The target is the CSON005135 protein from Culicoides, possibly a single domain of it: MKFSLIFICFSLGLLKMNFGVSAEEDPNEEKIKMAEQFAESCYGKDGTTKADFDFMFREKHLPETRPQKCLGACMHEQFETIKDNKFNRETFVALLKGVANDEKKNPVIEEMGETCEKIVEEDRCELAHKLTLCFIEVAEKHGYDFQKLQNGEI

The starting design is a 68-residue minibinder: QEALDSEDADIAKKVLKRIFRRFLKRKNGDEDVELDEDDFDALLEIAAAFAFGNYQLAEVFGDDDDEQ

Predicted starting complex, target first:
């Protein structure tokens, strides 16, 4: 009997927006704060700081400095989408399909995996950056417009 | 409509359990905390959105419209 559990979890999920994460002005802020807890293990490596996290994830900029590219690599490594200094296509595709939860996007996600695994880069920080650019390029090929997002216009 | 087949869902679940266990060990010591289904789904969404180094990419793919 899963209806009662699903119903309860749904209600509690709405109330959980107030749990241990701070102020509730922006629903994305709670998600960003959770991601920040993962990013904390990256600080101090390769010069990465909280300011780099805020620049990339709160202010929504692509990385512009090496410490920022290295934060991207560190996050990829924590989620195993970069493993052994190489793009982990299998994990990436599975996670992104789960996020999108839209079968219309699955072929685009598969193409991201197939296209971007061809990237050859020995520097993990540059690999993470090139992967992001590659993912955007594939998405734009399929009609997704990232220019406004990249420029902070949304 | 199911966006994941059972193989992709199994991979994602295994990876997120491993990631979360490693995170808890780092923050609170060695914990064998069992994720429930709602916590798993929330972590999947957030982990993927920020793990790829581009919040805008995850926002476009995680949210399929311009309105909320």
């Amino acid at each position: 009997m899963k209806f009662s559990l699903i119903f309860i979890c749904f209600s509690l999920g709405l109330l959980k927006m107030n749990f241990g994460v701070s102020a509730e002005e922006d629903p994305n802020e709670e998600k960003i704060k959770m991601a920040e807890q993962f990013a904390e293990s990256c600080y101090g490596k390769d010069g990465t700081t909280k300011a780099d996290f805020d620049f990339m994830f709160r202010e929504k900029h692509l990385p512009e400095t090496r410490p920022q590219k290295c934060l991207g690599a560190c996050m990829h490594e924590q989620f195993e989408t970069i493993k052994d200094n190489k793009f982990n296509r299998e994990t990436f595709v599975a996670l992104l399909k789960g996020v999108a939860n839209d079968e219309k996007k699955n072929p685009v996600i598969e193409e991201m995996g197939e296209t971007c695994e061809k990237i050859v880069e020995e520097d993990r920080c540059e690999l993470a950056h090139k992967l992001t650019l590659c993912f955007i390029e594939v998405a734009e090929k399929h009609g997704y417009d990232f220019q406004k997002l990249q420029n902070g216009e949304i | 409509q199911e966006a994941l087949d059972s193989e992709d869902a199994d991979i994602a679940k295994k990876v997120l359990k491993r990631i979360f266990r490693r995170f808890l060990k780092r923050k609170n010591g060695d914990e064998d905390v069992e994720l429930d289904e709602d916590d798993f789904d929330a972590l999947l969404e957030i982990a993927a959105a920020f793990a790829f180094g581009n919040y805008q990419l995850a926002e476009v793919f995680g949210d399929d419209d311009d309105e909320q």

The site is largely helical and hydrophobic, edged with charges. The binder's first helix lies along target Phe38, Phe79 and Ala94, its second reaches Phe57 and Met75, and its third meets Tyr144, Phe146 and Leu149. Every complex we look at is a model, and every outcome is a prediction rather than a measurement.

## Step 1: Gln56

We begin with p.Gln56Asp. In the binder's third helix, Gln56 rests against target Lys60 and Leu149 and hydrogen-bonds to the Lys60 backbone. Predicted effect on binding: essentially none.

The shorter aspartate only grazes these residues, and binder Glu59 loses its salt bridge to Lys60. Those contacts seem dispensable, and we keep the starting design.

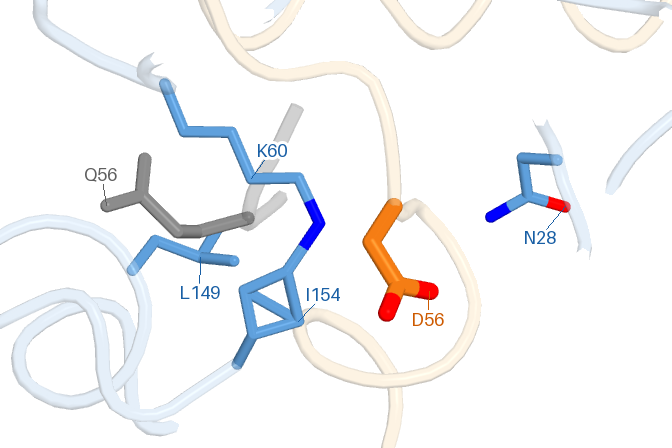
p.Gln56Asp near target Asn28, Lys60 and Leu149, with the old binder overlaid on the new pose, the old side chain gray, the new one orange and target residues blue. Here and below, any dashes link polar atoms that lie close in one sampled model; a bond that most other predictions lack is treated as absent in the text.

## Step 2: Asp38

Next is p.Asp38Glu, in the second helix, where the aspartate just brushes target Phe10. The predicted consequence for complex formation is no real difference.

Glutamate brushes target Leu12 instead. The position is probably too peripheral for extra length to matter.

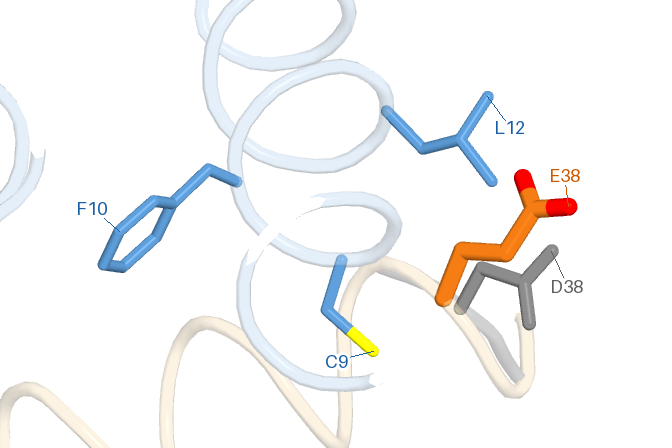
p.Asp38Glu beside target Cys9, Phe10 and Leu12.

## Step 3: Gln56

With p.Gln56Glu we return to the glutamine lying against target Lys60 and Leu149. The computed binding call is no change.

Glutamate keeps both neighbors but loses the backbone hydrogen bond. Neither acid improves on glutamine, despite the nearby lysine.

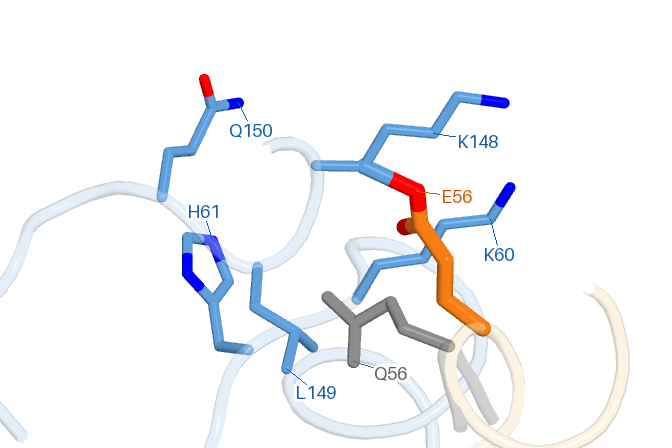
p.Gln56Glu with target Lys60, His61 and Leu149.

## Step 4: Phe61

Now take p.Phe61His. This third-helix ring nestles among target Val108, Ile109, Met112, Tyr144 and Phe146, and its backbone hydrogen-bonds to Lys105. Against the target, the modeled effect is roughly neutral.

Yet the pose shifts, and the more polar histidine is left skimming target Ile154. The contacts don't explain why that costs so little. Phenylalanine stays.

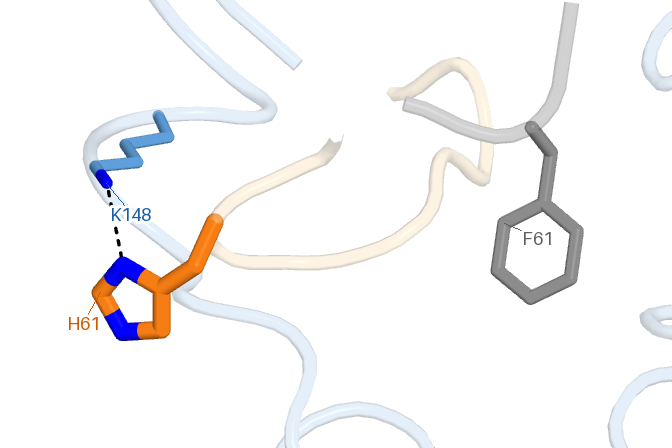
p.Phe61His near target Lys148, with the old binder overlaid on the new pose.

## Step 5: Arg18

The mutation p.Arg18Leu changes a first-helix arginine that forms a salt bridge with target Glu80. For complex formation, the prediction is a loss.

The binder can no longer be placed with confidence, so we have no new contacts to read. Leucine cannot pair with a carboxylate, which suggests the bridge helps position this helix. We keep arginine.

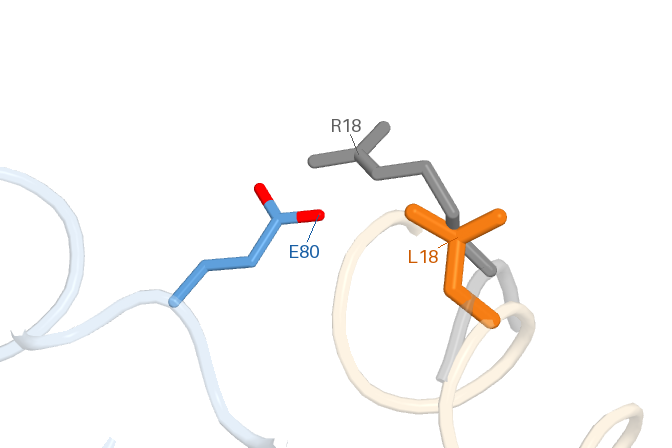
p.Arg18Leu opposite target Glu80.

## Step 6: Ala3

In the binder's opening loop, p.Ala3Asp replaces an alanine in glancing contact with target Glu103 and Asn106. The call on predicted binding is about the same.

Aspartate puts a like charge near Glu103. A flexible end can plausibly accommodate that repulsion.

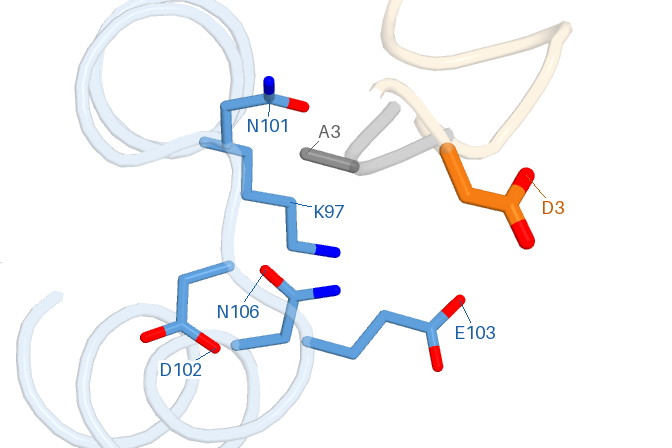
p.Ala3Asp near target Asn101, Glu103 and Asn106.

## Step 7: Glu45

Our next mutation is p.Glu45Val, at a second-helix glutamate salt-bridged to target Lys31. Expected effect on binding: nothing appreciable.

Valine still leans against the lysine, so nonpolar contact may substitute for the charge pair.

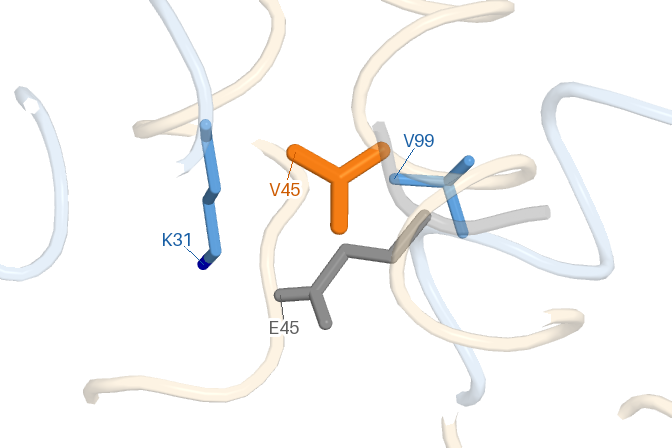
p.Glu45Val with target Lys31 and Val99.

## Step 8: Arg26

Back in the first helix, p.Arg26Ala shortens an arginine that touches target Ser41 and hydrogen-bonds to Gln78. The modeled complex forms about as well as before.

Alanine makes no lasting contact with the target, so this arginine apparently contributes little.

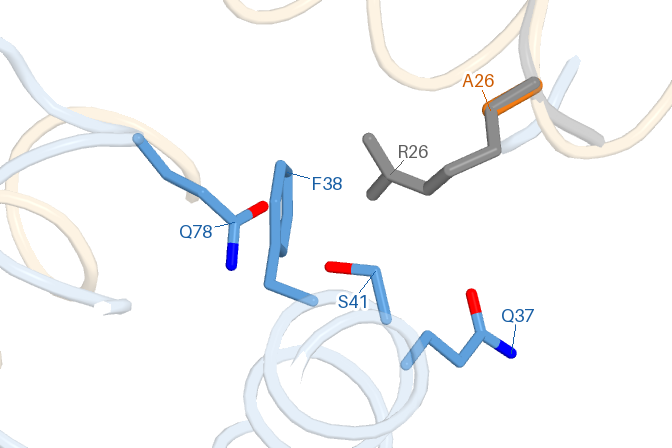
p.Arg26Ala near target Gln37, Ser41 and Gln78.

## Step 9: Val60

Consider p.Val60Ile, where the binder's third helix meets target Tyr144, Phe146 and Leu149. The binding call comes out as no predicted change.

Isoleucine keeps the same partners, and binder Ala51 gains a backbone hydrogen bond to target His76. The patch seems to accept either branched side chain. The starting design remains the best design so far.

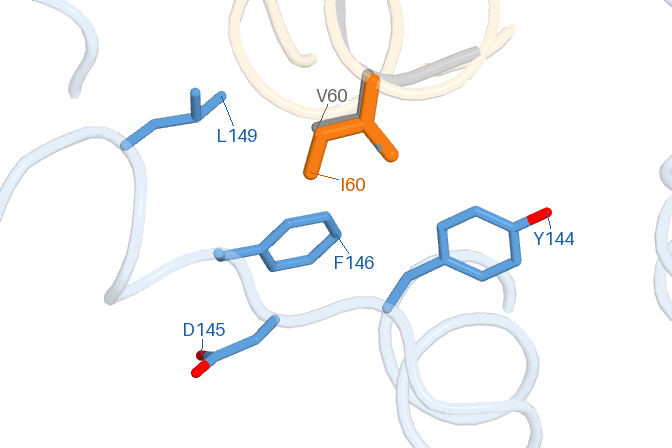
p.Val60Ile against target Tyr144, Phe146 and Leu149.

## Step 10: Ile19

The reverse swap, p.Ile19Val, alters a first-helix residue pressed against target Phe38 and Phe79. Predicted effect on binding: favorable.

Valine keeps both rings as neighbors, and binder Leu16 now reaches Phe79 too. Trimming one carbon may let the helix settle more snugly. This becomes the best design so far, and we carry it forward.

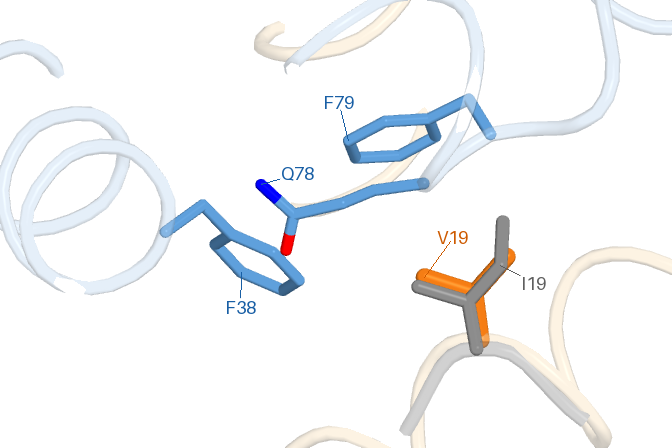
p.Ile19Val with target Phe38, Gln78 and Phe79.

## Step 11: Glu7

On that background we try p.Glu7His, at a first-helix glutamate close to the like charge of target Glu90. The computed consequence for the complex is little difference.

Histidine hydrogen-bonds to Glu90, while the second helix gains some hydrophobic contacts and loses others. These changes may cancel, and we leave the mutation behind.

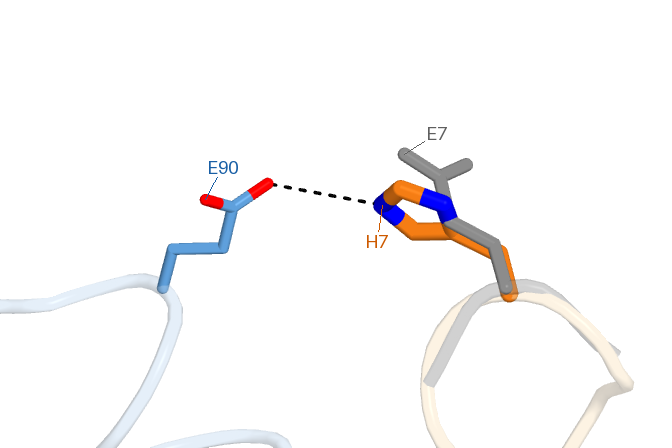
p.Glu7His beside target Glu90.

## Step 12: Asp64

In the binder's tail, p.Asp64Leu replaces an aspartate with no persistent target contact. The call for modeled binding is unchanged.

Leucine finds no partner either, so its hydrophobic surface presumably goes unused.

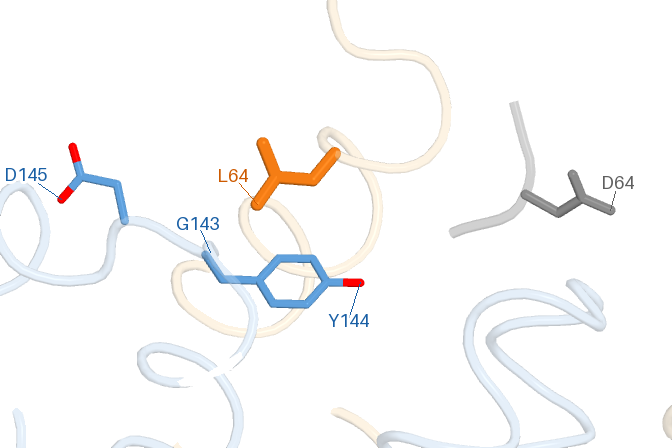
p.Asp64Leu near target Gly143, Tyr144 and Asp145, with the old binder overlaid on the new pose.

## Step 13: Gly62

Now comes p.Gly62Val, at the end of the third helix, where glycine only skims target Val99 and Ala100. Expected effect on binding: strongly favorable.

Valine sits against Val99, and its backbone hydrogen-bonds to target Lys105. Elsewhere, binder Asn54 bonds to the target's Met56 backbone, Tyr55 reaches Ala35, and Leu57 reaches Leu62, though binder Phe50 and Ala51 give up contacts. Filling the space beside Val99 probably helps seat the whole helix. The best design so far now carries p.Ile19Val/p.Gly62Val.

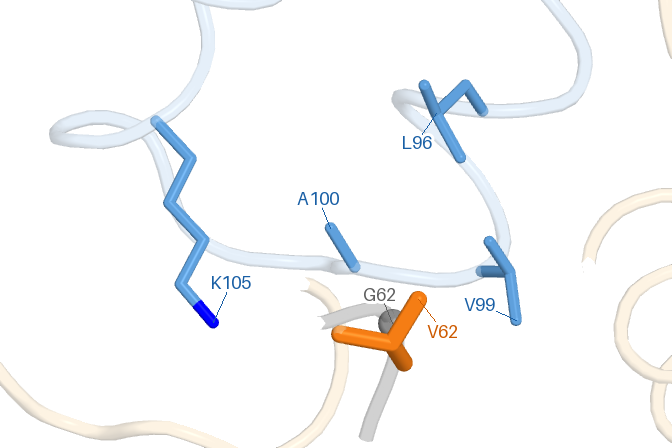
p.Gly62Val among target Leu96, Val99, Ala100 and Lys105.

## Step 14: Glu59

From there, p.Glu59Asp shortens a third-helix glutamate that hydrogen-bonds to target Asn28. Complex formation is predicted to stay much the same.

Aspartate holds no regular contact, and binder Tyr55 also lets go of Asn28. That attachment seems optional, and glutamate stays.

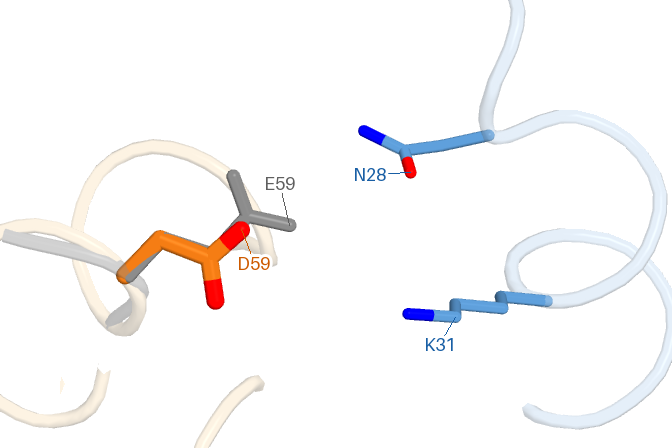
p.Glu59Asp near target Asn28 and Lys31.

## Step 15: Gln68

At the binder's C-terminus, p.Gln68Tyr replaces a glutamine lightly touching target His142, Gly143 and Tyr144. The computed call against the target is no change.

The ring never settles onto the surface, perhaps because the tail is mobile. We don't keep it.

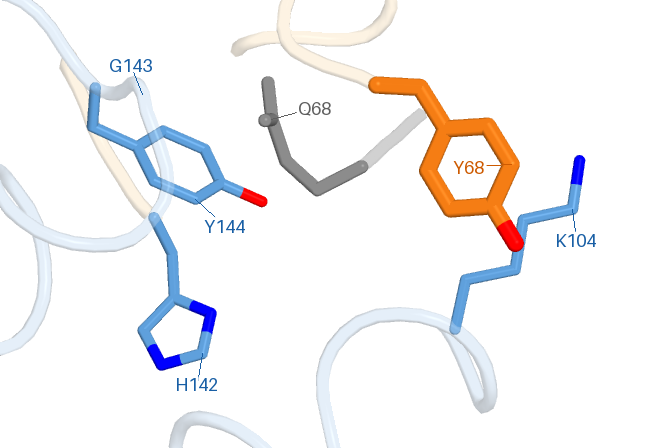
p.Gln68Tyr near target His142, Gly143 and Tyr144.

## Step 16: Tyr55

Take p.Tyr55Met. This third-helix tyrosine now contacts target Asn28, Lys31, Ile32, Ala35 and Phe57, and hydrogen-bonds to the Lys31 backbone. Predicted effect on binding: strongly unfavorable.

Methionine retains only Phe57, and contacts rearrange as far away as the binder's opening loop. A flexible side chain without a hydroxyl probably cannot replace the broad ring and its hydrogen bond. Tyrosine stays.

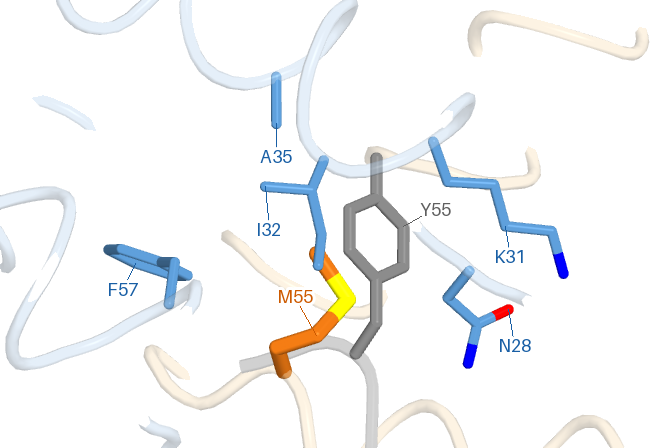
p.Tyr55Met with target Asn28, Lys31, Ile32, Ala35 and Phe57.

## What this target wants

The best design overall carries p.Ile19Val/p.Gly62Val and is predicted to bind far better than the start, with a confidently modeled interface: QEALDSEDADIAKKVLKRVFRRFLKRKNGDEDVELDEDDFDALLEIAAAFAFGNYQLAEVFVDDDDEQ

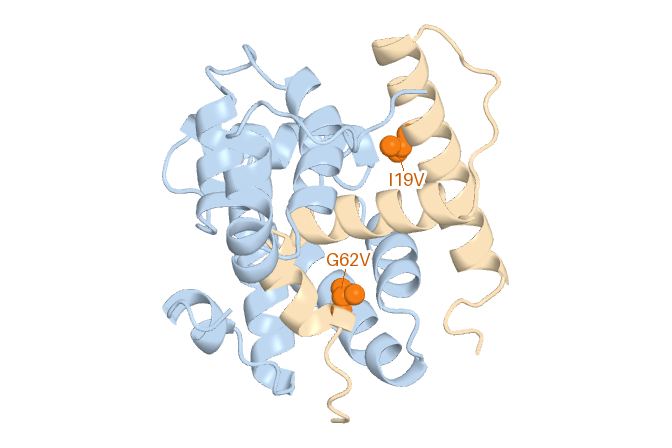
The final complex, with the target pale blue, the binder pale orange and the changed side chains as orange spheres.

The predictions favor closely fitted hydrophobic side chains: valine at binder position 19 against target Phe38 and Phe79, and valine rather than glycine at 62 beside target Val99. They also favor tyrosine at 55, spanning target Lys31, Ala35 and Phe57, and arginine at 18, paired with target Glu80. Binder Leu16, Ile46, Phe50 and Phe52 fill out the modeled hydrophobic core, although no step tests them. Phe61 is also well surrounded, but histidine there fares similarly in a shifted pose.

The models argue against trading away the ring at 55 or the charge at 18, and they give no reward for bulkier residues in the tail. Binder positions 7, 26, 45, 56 and 59 tolerate the changes tried, so a hydrogen bond or salt bridge in a model does not, by itself, show that a residue matters.